Engineer: A loop aspartate on our target meets both a tyrosine and an arginine of the starting antibody Fv. The target is a PAS domain-containing protein from unclassified Gemmatimonadota.

Target: MSIALAATGEHAIVDFERFFIYGVDLMCLAGTDARFIVVNPAFERSLGYTVAELTNRPFLDFIHPDDRDATVAEVGRLADGTPTLAFTNRYQRKDGRYVRLHWRAYPEPGTGLIYATARVDPA

Starting antibody: VH: QVQLVQSGAEVKKPGASVKVSCKASGYTGSFYFMHWVRQAPGQGLEWMGWIFPYNGTANYTQMFQGRVTMTRDTSISTAYMEVSRLRSDDTAVYYCARRSLGKPGAHAMPVWGKGTTVTVSS VL: QSALTQPPSASGSPGQSVTISCTGTSSDVRAIKYVSWYQQHPGKAPKLMIYETSKRPSGVPDRFSGSKSGNTASLTVSGLQAEDEADYYCSSPLTYRYVVFGGGTKLTVL

Co-folded model of the target and the binder:
Amino acid sequence: MSIALAATGEHAIVDFERFFIYGVDLMCLAGTDARFIVVNPAFERSLGYTVAELTNRPFLDFIHPDDRDATVAEVGRLADGTPTLAFTNRYQRKDGRYVRLHWRAYPEPGTGLIYATARVDPA
Amino acid sequence: QVQLVQSGAEVKKPGASVKVSCKASGYTGSFYFMHWVRQAPGQGLEWMGWIFPYNGTANYTQMFQGRVTMTRDTSISTAYMEVSRLRSDDTAVYYCARRSLGKPGAHAMPVWGKGTTVTVSS
Amino acid sequence: QSALTQPPSASGSPGQSVTISCTGTSSDVRAIKYVSWYQQHPGKAPKLMIYETSKRPSGVPDRFSGSKSGNTASLTVSGLQAEDEADYYCSSPLTYRYVVFGGGTKLTVL
């Protein structure tokens, strides 16, 4: 018999990739070089850019100029191993309007990879 | 339990290309890093790069100077590594090795294929 | 030149302890935060023995242990057994994009 968790086909039914794809919140993997490695579809819905557009440039390019220094400082804390529990910055949508994002993030030990989620400010 | 099944041995002439496949069994997702590592006869392990199959993002060591391309077909859970303009010093066993997202950290590679021997001879 | 240096060989008698070192170059001292160790028997694929410097995967005996001091990581094999005769490689990420292996250490059991 194979593995106990797969005895009923649960591994074939549970698709964790779908939580990323269908997630309502923004979800991403990023680097301490201020670049997105992968973003979920919620980024496209919230910001109006395609996934390709978001991953081809540093994410600071999408952030309000006044929020860039604070964002760099937050990435620095993540690079030092400190999780982001509550951080807010403004992203410019493709249509030119700014939206406020509320971030949480976890720095992977030893790699400089950042796992992050964000919610869009309803106001 | 994930297993990585690699394509069979290849014999090539200098200047040709080789494409090695690595199929994951028992897993249908695309959220992992697939590393490629080679080992020349009597030599140590040499990291070549990784691909993230979900979006095809890849990173390569500079040593191959643009001769290596990593691709994937997520519909059949298969990653590919191609070396072009082969030289005799590309003779090696080529391994795929997999790390699921977030575990274990530090790009540790808990799952390895059995290797594909590529021989380049004139 | 490799960013991680290992001695080319190590040896010990059955029941003894052997330590294999993995040292970053001076330019990479800050880069050695987490180290992985792999065991490779002839003709076989590498097997992960230690990850994140000191953690063991399920199924690896506790006689394999890892540690780090400064820019040197160490793999210690205690209670040496004949089957421990193999090549051992350390590995570390240089950045989130790149990984490096040490040159390998051939462990001989006398």
């Amino acid at each position: 018999m194979s593995i106990a968790l797969a005895a009923t086909g649960e591994h074939a039914i549970v698709d964790f990739e779908r939580f990323f794809i269908y997630g309502v919140d923004l979800m991403c993997l990023a680097g301490t070089d201020a670049r997105f490695i992968v973003v979920n579809p919620a980024f496209e819905r919230s910001l109006g850019y395609t996934v390709a557009e978001l991953t081809n440039r540093p994410f600071l390019d999408f952030i309000h100029p006044d929020d860039r220094d604070a964002t760099v400082a937050e990435v620095g804390r993540l690079a030092d191993g400190t999780p982001t529990l509550a951080f807010t910055n403004r992203y410019q949508r493709k249509d030119g309007r700014y939206v406020r994002l509320h971030w949480r993030a976890y720095p992977e030990p030893g790699t400089g990879l950042i796992y992050a989620t964000a919610r869009v400010d309803p106001a | 339990q994930v297993q990585l099944v690699q394509s069979g041995a290849e014999v090539k002439k200098p200047g040709a290309s080789v494409k090695v496949s690595c199929k994951a069994s028992g897993y249908t997702g695309s959220f992992y890093f697939m590393h490629w590592v080679r080992q020349a006869p009597g030599q140590g392990l040499e990291w070549m790069g990784w691909i993230f199959p979900y979006n095809g993002t890849a990173n390569y060591t500079q040593m191959f100077q643009g001769r290596v391309t990593m691709t994937r077909d997520t519909s059949i859970s298969t990653a590919y590594m191609e070396v072009s303009r082969l030289r005799s010093d590309d003779t090696a066993v080529y391994y795929c090795a997999r790390r699921s997202l977030g575990k274990p950290g530090a790009h540790a590679m808990p799952v390895w294929g059995k290797g594909t021997t590529v021989t380049v001879s004139s | 030149q490799s960013a991680l240096t290992q001695p080319p060989s190590a040896s010990g008698s059955p029941g003894q302890s052997v330590t294999i070192s993995c040292t970053g170059t001076s330019s990479d001292v800050r880069a050695i935060k987490y180290v992985s160790w792999y065991q490779q028997h002839p003709g076989k694929a590498p097997k992960l023995m230690i990850y994140e410097t000191s953690k063991r995967p399920s199924g690896v005996p506790d006689r394999f242990s890892g540690s780090k001091s400064g820019n040197t990581a160490s793999l210690t094999v205690s209670g040496l057994q004949a089957e421990d005769e193999a090549d051992y490689y350390c590995s570390s990420p240089l950045t989130y994009r790149y990984v490096v292996f040490g040159g390998g250490t051939k462990l001989t059991v006398l």

Analyst: Every structure and outcome here is computed, so experiments might show something different. H: and L: mark the antibody's heavy and light chains, unprefixed residues belong to the target, and numbering is sequential along each chain. Each variant is built on and compared with the reference, the best design so far.

Engineer: Could H:F31M+H:Y54I cost the binder some of its grip?

Analyst: Yes, the predicted grip loosens. In the reference, H:Phe31 in CDR-H1 rests against Glu17 and Phe20, while H:Tyr54 in CDR-H2 covers Phe20, Ile21 and Val38. Flat rings may suit this largely hydrophobic patch, but the variant cannot be placed reliably, and neither substitution can be blamed alone.

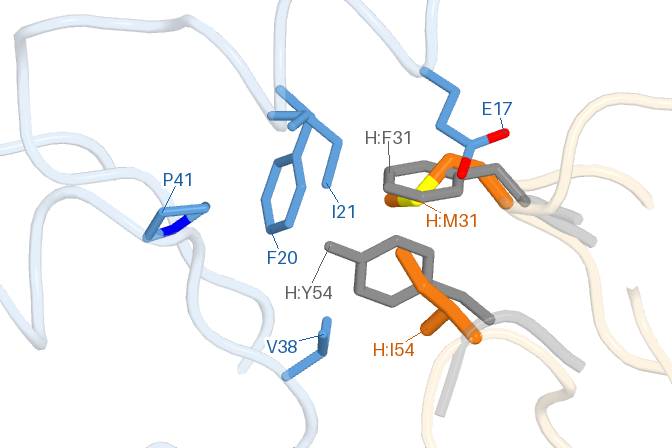
H:F31M+H:Y54I near Glu17, Phe20, Ile21 and Val38, with old side chains gray, new ones orange and target residues blue. Dashes in these pictures mark polar contacts in a single prediction; only those that persist from model to model count as bonds in the text.

Engineer: Would you expect H:S30V+H:Y54F to loosen the hold?

Analyst: Yes, the modelled hold loosens. H:Ser30 in CDR-H1 hydrogen-bonds to Glu17 through both backbone and side chain. Each substitution removes a hydroxyl, so lost polar interactions are a possible cause, though the variant's pose is too uncertain to tell.

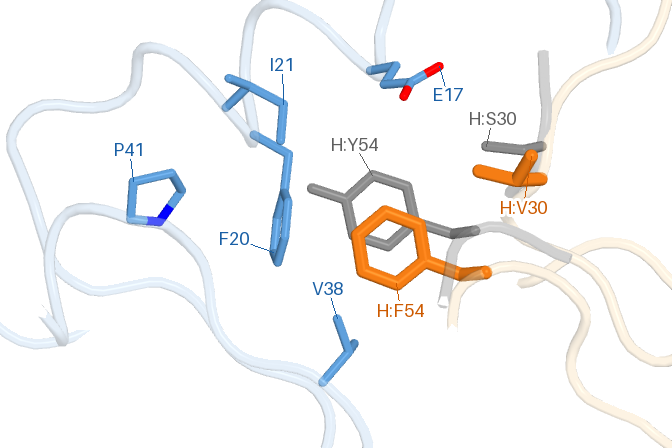
H:S30V+H:Y54F with Glu17, Phe20, Ile21 and Val38.

Engineer: Describe the predicted binding consequence of H:F31L+H:H107F.

Analyst: Improvement. H:Leu31 keeps the packing against Glu17 and Phe20, so that contact needs no ring. In CDR-H3, H:His107 only grazes Thr111, whereas H:Phe107 settles against Thr111 and Leu113. The more hydrophobic ring plausibly suits that surface, but the credit belongs to the pair, and both carry forward.

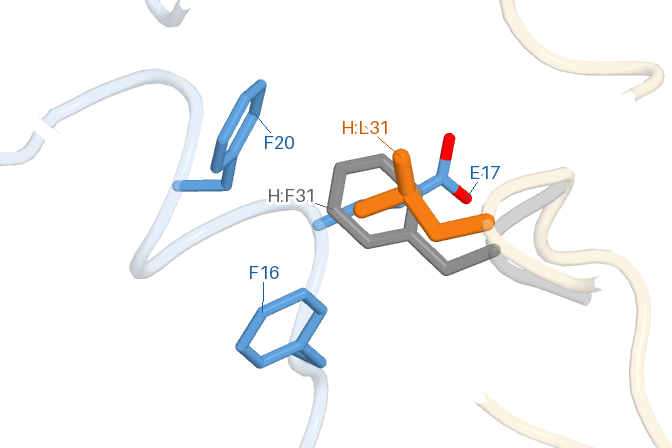
H:F31L with Phe16, Glu17 and Phe20.

Engineer: Does H:L101N lose or gain affinity relative to the reference?

Analyst: It gains predicted affinity and is kept. H:Leu101 in CDR-H3 lies against Tyr115, while H:Asn101 has no lasting target contact. The salt bridge from H:Arg99 to Glu108 also disappears, so the contacts do not explain the gain.

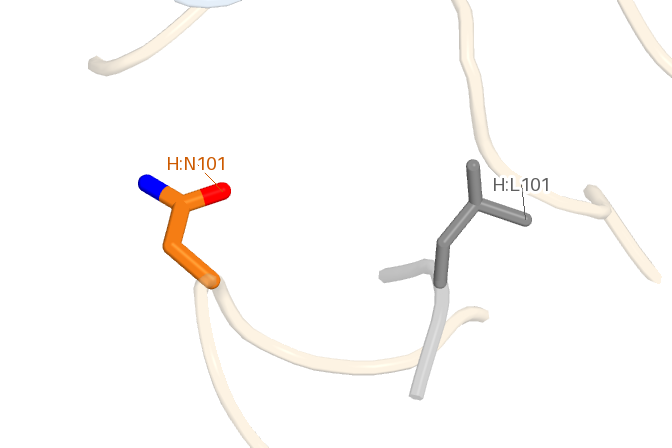
H:L101N, with the old binder laid onto the new pose.

Engineer: Is H:Y54Q+L:Y96H predicted to be the better binder?

Analyst: No, it is predicted to be far worse. L:Tyr96 in CDR-L3 nestles among Gly31, Asp33, Ile37, Thr111 and Leu113, hydrogen-bonds to Asp33, and pairs its backbone with that of Thr111. Histidine is shorter and more polar, and glutamine takes the H:Tyr54 ring away from its hydrophobic patch. Either could hurt, but no dependable pose emerges.

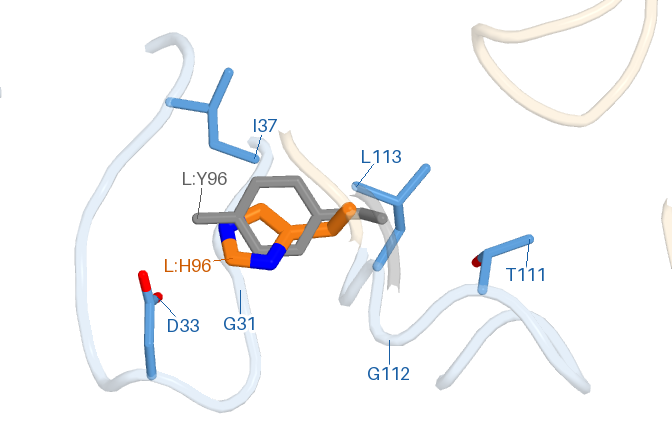
L:Y96H with Gly31, Asp33, Ile37, Thr111 and Leu113.

Engineer: Is H:Y27N+H:G29F a gain-of-affinity pair?

Analyst: No, computed affinity falls sharply. Both positions lie in CDR-H1 at the rim of the site, where H:Tyr27 brushes Ile13 and Glu17, and H:Gly29 brushes Glu17. Such light contacts hardly account for the loss. The loop's shape may suffer, although the variant's placement is uncertain.

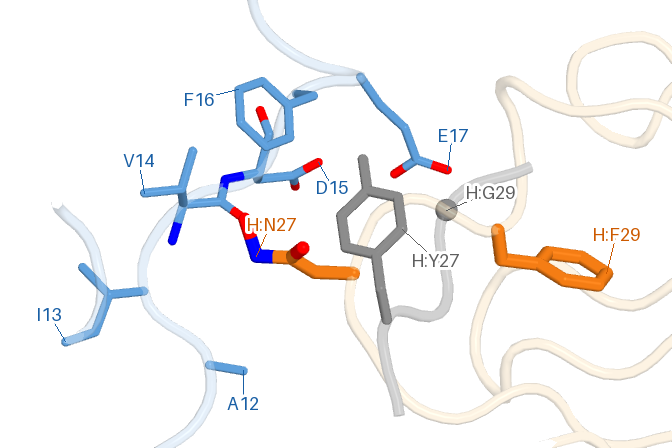
H:Y27N+H:G29F beside the target stretch from Ala12 to Glu17.

Engineer: Could L:Y34F+L:Y96S cost the binder some grip?

Analyst: Yes, the predicted grip weakens. In CDR-L1, L:Phe34 meets Pro109 and Gly110 just as the tyrosine does. L:Ser96, however, contacts only Gly112, giving up the broad packing and the hydrogen bonds to Asp33 and Thr111. That looks the likelier cause, though the pairing leaves it unproven.

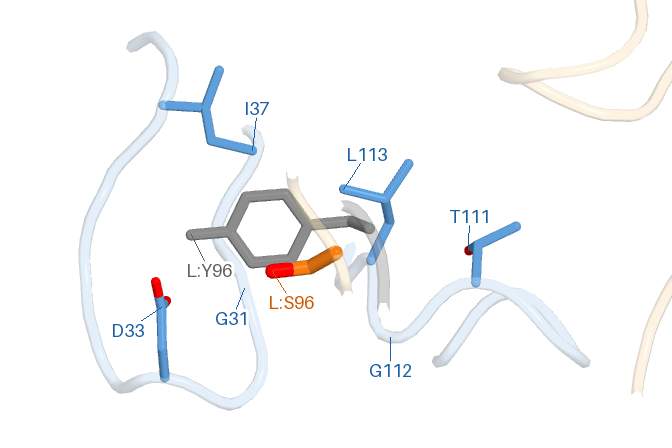
L:Y96S with Asp33, Ile37, Thr111, Gly112 and Leu113.

Engineer: Would you expect H:G105K to loosen the hold?

Analyst: Yes, the modelled hold loosens greatly. H:Gly105 in CDR-H3 just reaches Glu108, so a lysine might seem to offer a salt bridge, yet the variant has no trustworthy pose. Glycine may permit a backbone turn or close approach that lysine cannot match.

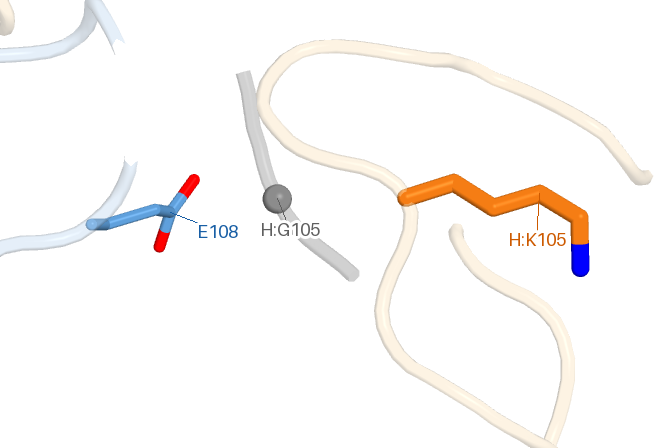
H:G105K near Glu108, with the variant laid onto the earlier design's pose.

Engineer: What is predicted for binding with H:G29S+L:E52H?

Analyst: Decline, and a large one. H:Ser29 skims Glu17 as the glycine does. In CDR-L2, L:Glu52 leans on Pro109, but L:His52 finds no stable partner, and the antibody shifts on the target. Either the lost packing or a less flexible CDR-H1 could be responsible.

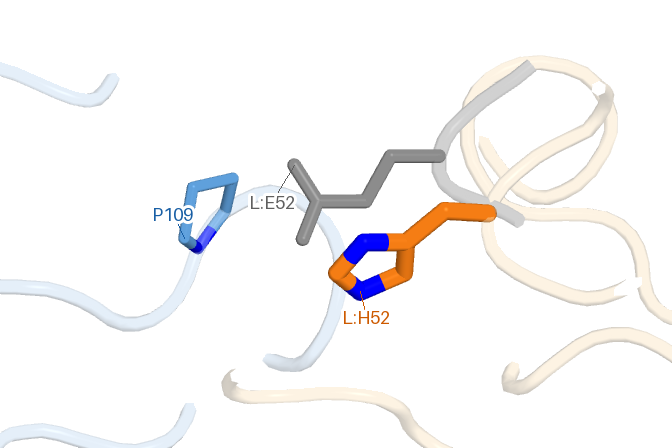
L:E52H with Pro109.

Engineer: Does H:N55S+H:T57V lose or gain affinity?

Analyst: It gains computed affinity, and both CDR-H2 substitutions join the reference. H:Ser55 preserves the asparagine's hydrogen bond to the Ile37 backbone and adds packing against Val38. H:Thr57 scarcely reaches Ile37, whereas H:Val57 sits against Ile37 and Thr55, and H:Phe52 now meets Ile37 too. A shorter hydrogen-bonding side chain, together with a methyl replacing a hydroxyl, probably fits this hydrophobic strand more closely.

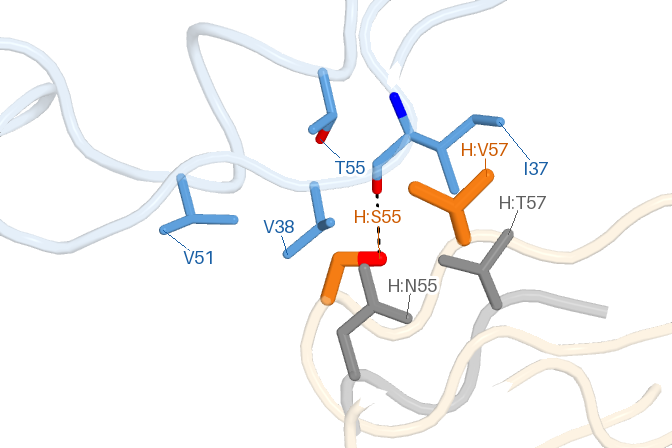
H:N55S+H:T57V with Ile37, Val38, Val51 and Thr55.

Engineer: Is L:Y96W predicted to be the better binder?

Analyst: No, it is predicted to be worse. Tryptophan retains the tyrosine's packing and the backbone bond to Thr111, and L:Tyr34 picks up contact with Pro109, but the hydrogen bond to Asp33 is gone. This suggests that the tyrosine hydroxyl supplies something a bigger ring cannot replace.

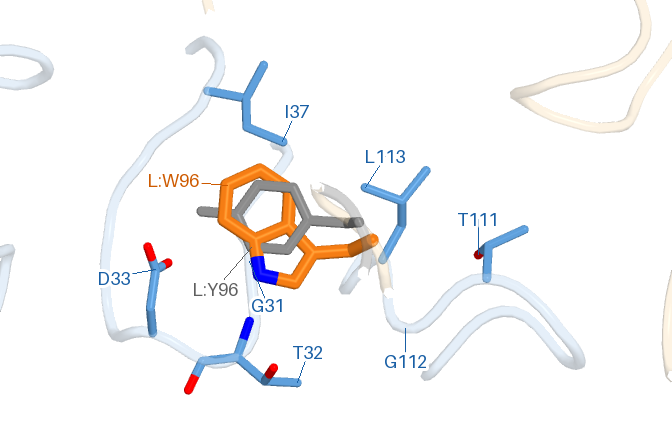
L:Y96W with Gly31, Asp33, Ile37, Thr111 and Leu113.

Engineer: Is H:N101I+H:G105K a gain-of-affinity combination?

Analyst: No, it reduces predicted affinity. Unlike the asparagine, H:Ile101 lightly touches Leu29 and Tyr115, and L:Tyr34 gains packing against Pro109. H:Lys105 loses the glycine's faint contact with Glu108 and forms no salt bridge. Given its result alone, the lysine is the likelier liability.

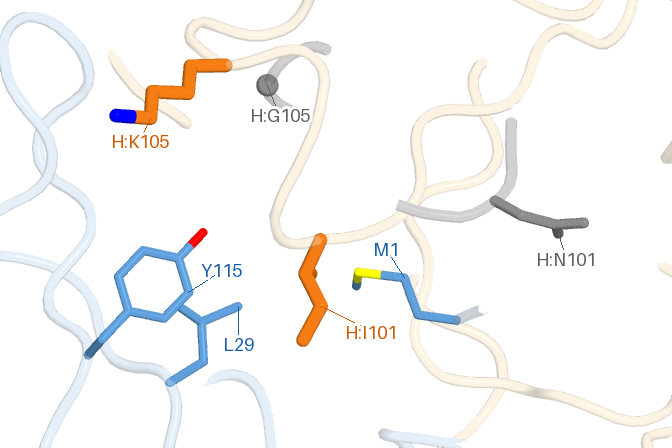
H:N101I+H:G105K with Met1, Leu29 and Tyr115, the old binder laid onto the new pose.

Engineer: Could H:G105K+L:I32L cost the binder some grip?

Analyst: Yes, the predicted grip is far weaker. L:Ile32 in CDR-L1 has no persistent target contact in the reference, and the variant cannot be positioned with confidence. Replacing H:Gly105 near Glu108 may be enough to explain the loss, leaving the leucine's effect unknown.

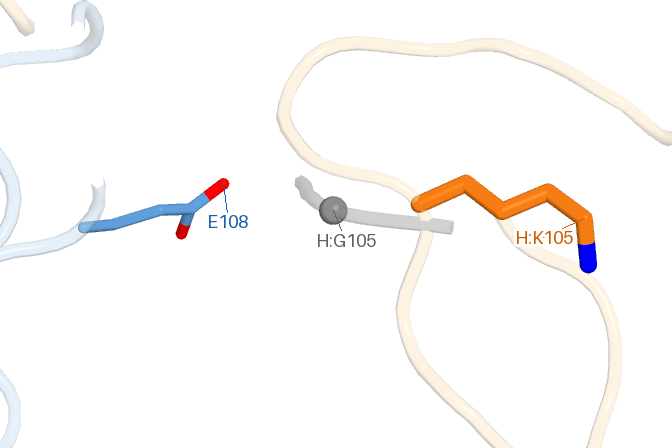
H:G105K beside Glu108, with the variant superimposed on the earlier design's pose.

Engineer: Would you expect H:P110D+L:T95S to loosen the hold?

Analyst: Yes, the modelled hold loosens severely. Neither H:Pro110 nor H:Asp110 in CDR-H3 engages the target steadily, and L:Ser95 in CDR-L3 grazes Thr111 as the threonine does. Yet the pose shifts: H:Ser30 and H:Leu31 let go of Glu17, while H:Tyr54 reaches it and H:Arg99 regains its bridge to Glu108. The original residues may help by supporting the loops.

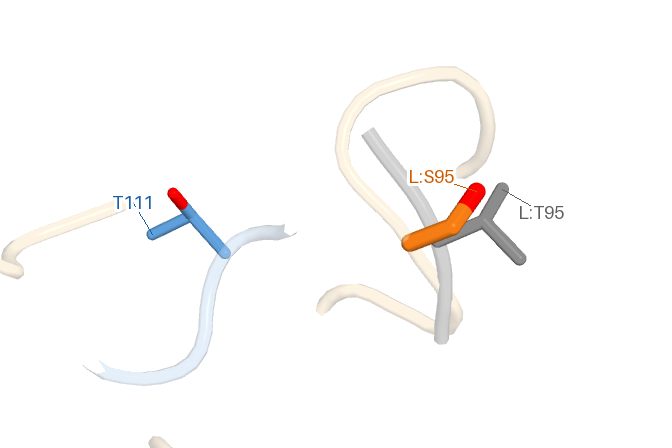
L:T95S with Thr111.

Engineer: Give the predicted binding consequence of H:S30D.

Analyst: Negligible. H:Asp30 keeps the backbone hydrogen bond to Glu17, loses the side-chain one and brings a like charge close by. That tolerance suggests the serine hydroxyl is dispensable, although new packing of L:Tyr34 against Pro109 may offset a cost. The reference keeps H:Ser30.

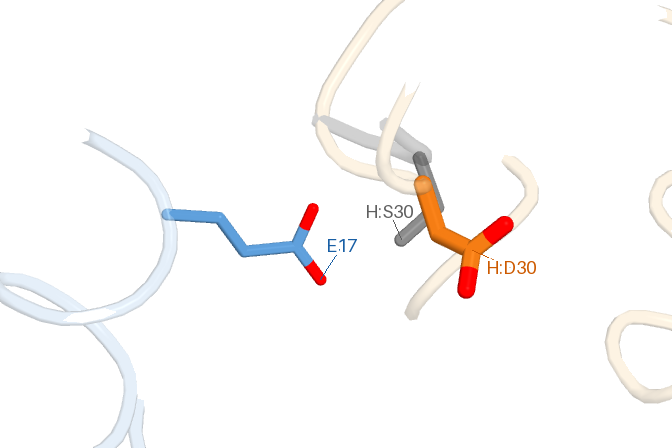
H:S30D with Glu17.

Engineer: Does H:L31K+L:P93S lose or gain affinity?

Analyst: It loses a great deal of predicted affinity. The antibody adopts a different pose, in which H:Lys31 merely brushes Asp66 and Asp69, replacing the leucine's packing against Glu17 and Phe20. In CDR-L3, L:Ser93 loses the proline's light contact with Gly110 and Thr111. A charge may sit poorly beside Phe20, or the loop may need proline's rigidity.

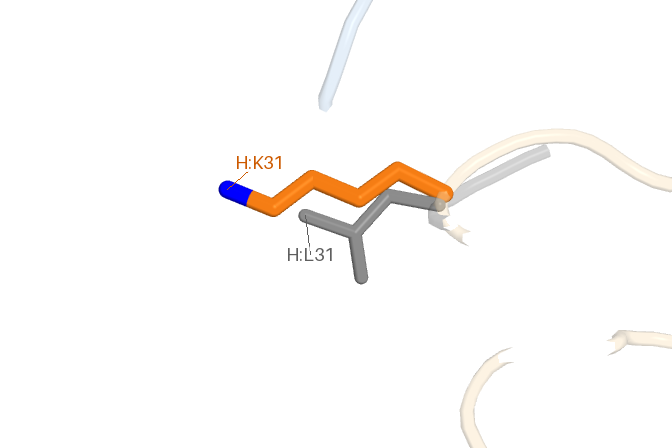
H:L31K, with the old binder laid onto the new pose.

Engineer: Which design is best overall?

Analyst: The one carrying H:F31L+H:N55S+H:T57V+H:L101N+H:H107F. It is predicted to bind far better than the start, with a confidently modelled interface.

Its sequence is: VH: QVQLVQSGAEVKKPGASVKVSCKASGYTGSLYFMHWVRQAPGQGLEWMGWIFPYSGVANYTQMFQGRVTMTRDTSISTAYMEVSRLRSDDTAVYYCARRSNGKPGAFAMPVWGKGTTVTVSS VL: QSALTQPPSASGSPGQSVTISCTGTSSDVRAIKYVSWYQQHPGKAPKLMIYETSKRPSGVPDRFSGSKSGNTASLTVSGLQAEDEADYYCSSPLTYRYVVFGGGTKLTVL

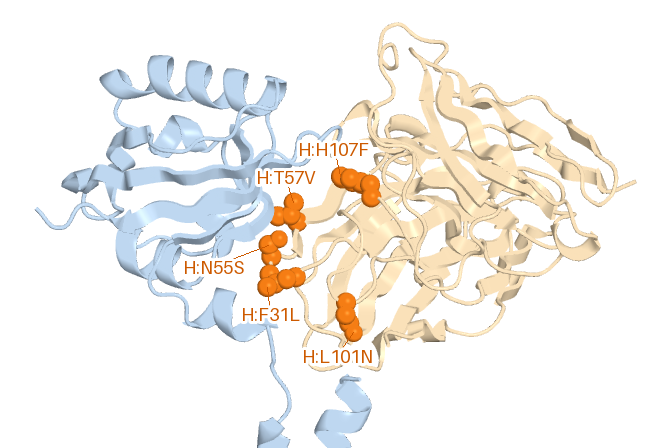
The whole final complex, with the target pale blue, the binder pale orange and side chains that differ from the start as orange spheres.

Engineer: What does this target want from a binder?

Analyst: The predictions favor hydrophobic cover over its strands. H:Phe33, H:Phe52, H:Val57 and H:Phe107 share the surface formed by Leu29, Ile37, Val38 and Leu113, while the small, polar H:Ser55 bonds to the Ile37 backbone. Along the helix bearing Glu17 and Phe20, they favor a backbone hydrogen bond from H:Ser30, a nonpolar side chain such as H:Leu31, and probably H:Tyr54, whose replacements all come paired with other substitutions.

On the light chain, they favor L:Tyr96, with a ring for packing and a hydroxyl for Asp33, which also forms a salt bridge with L:Arg97. More contact is not always preferred, since H:Asn101 outperforms a leucine that touches the target.

They argue against lysine in place of H:Gly105 and against replacing L:Tyr96, even with tryptophan. More tentatively, they discourage disturbing L:Glu52 or likely loop-shaping residues such as H:Gly29, H:Pro110 and L:Pro93, however little of the target those touch.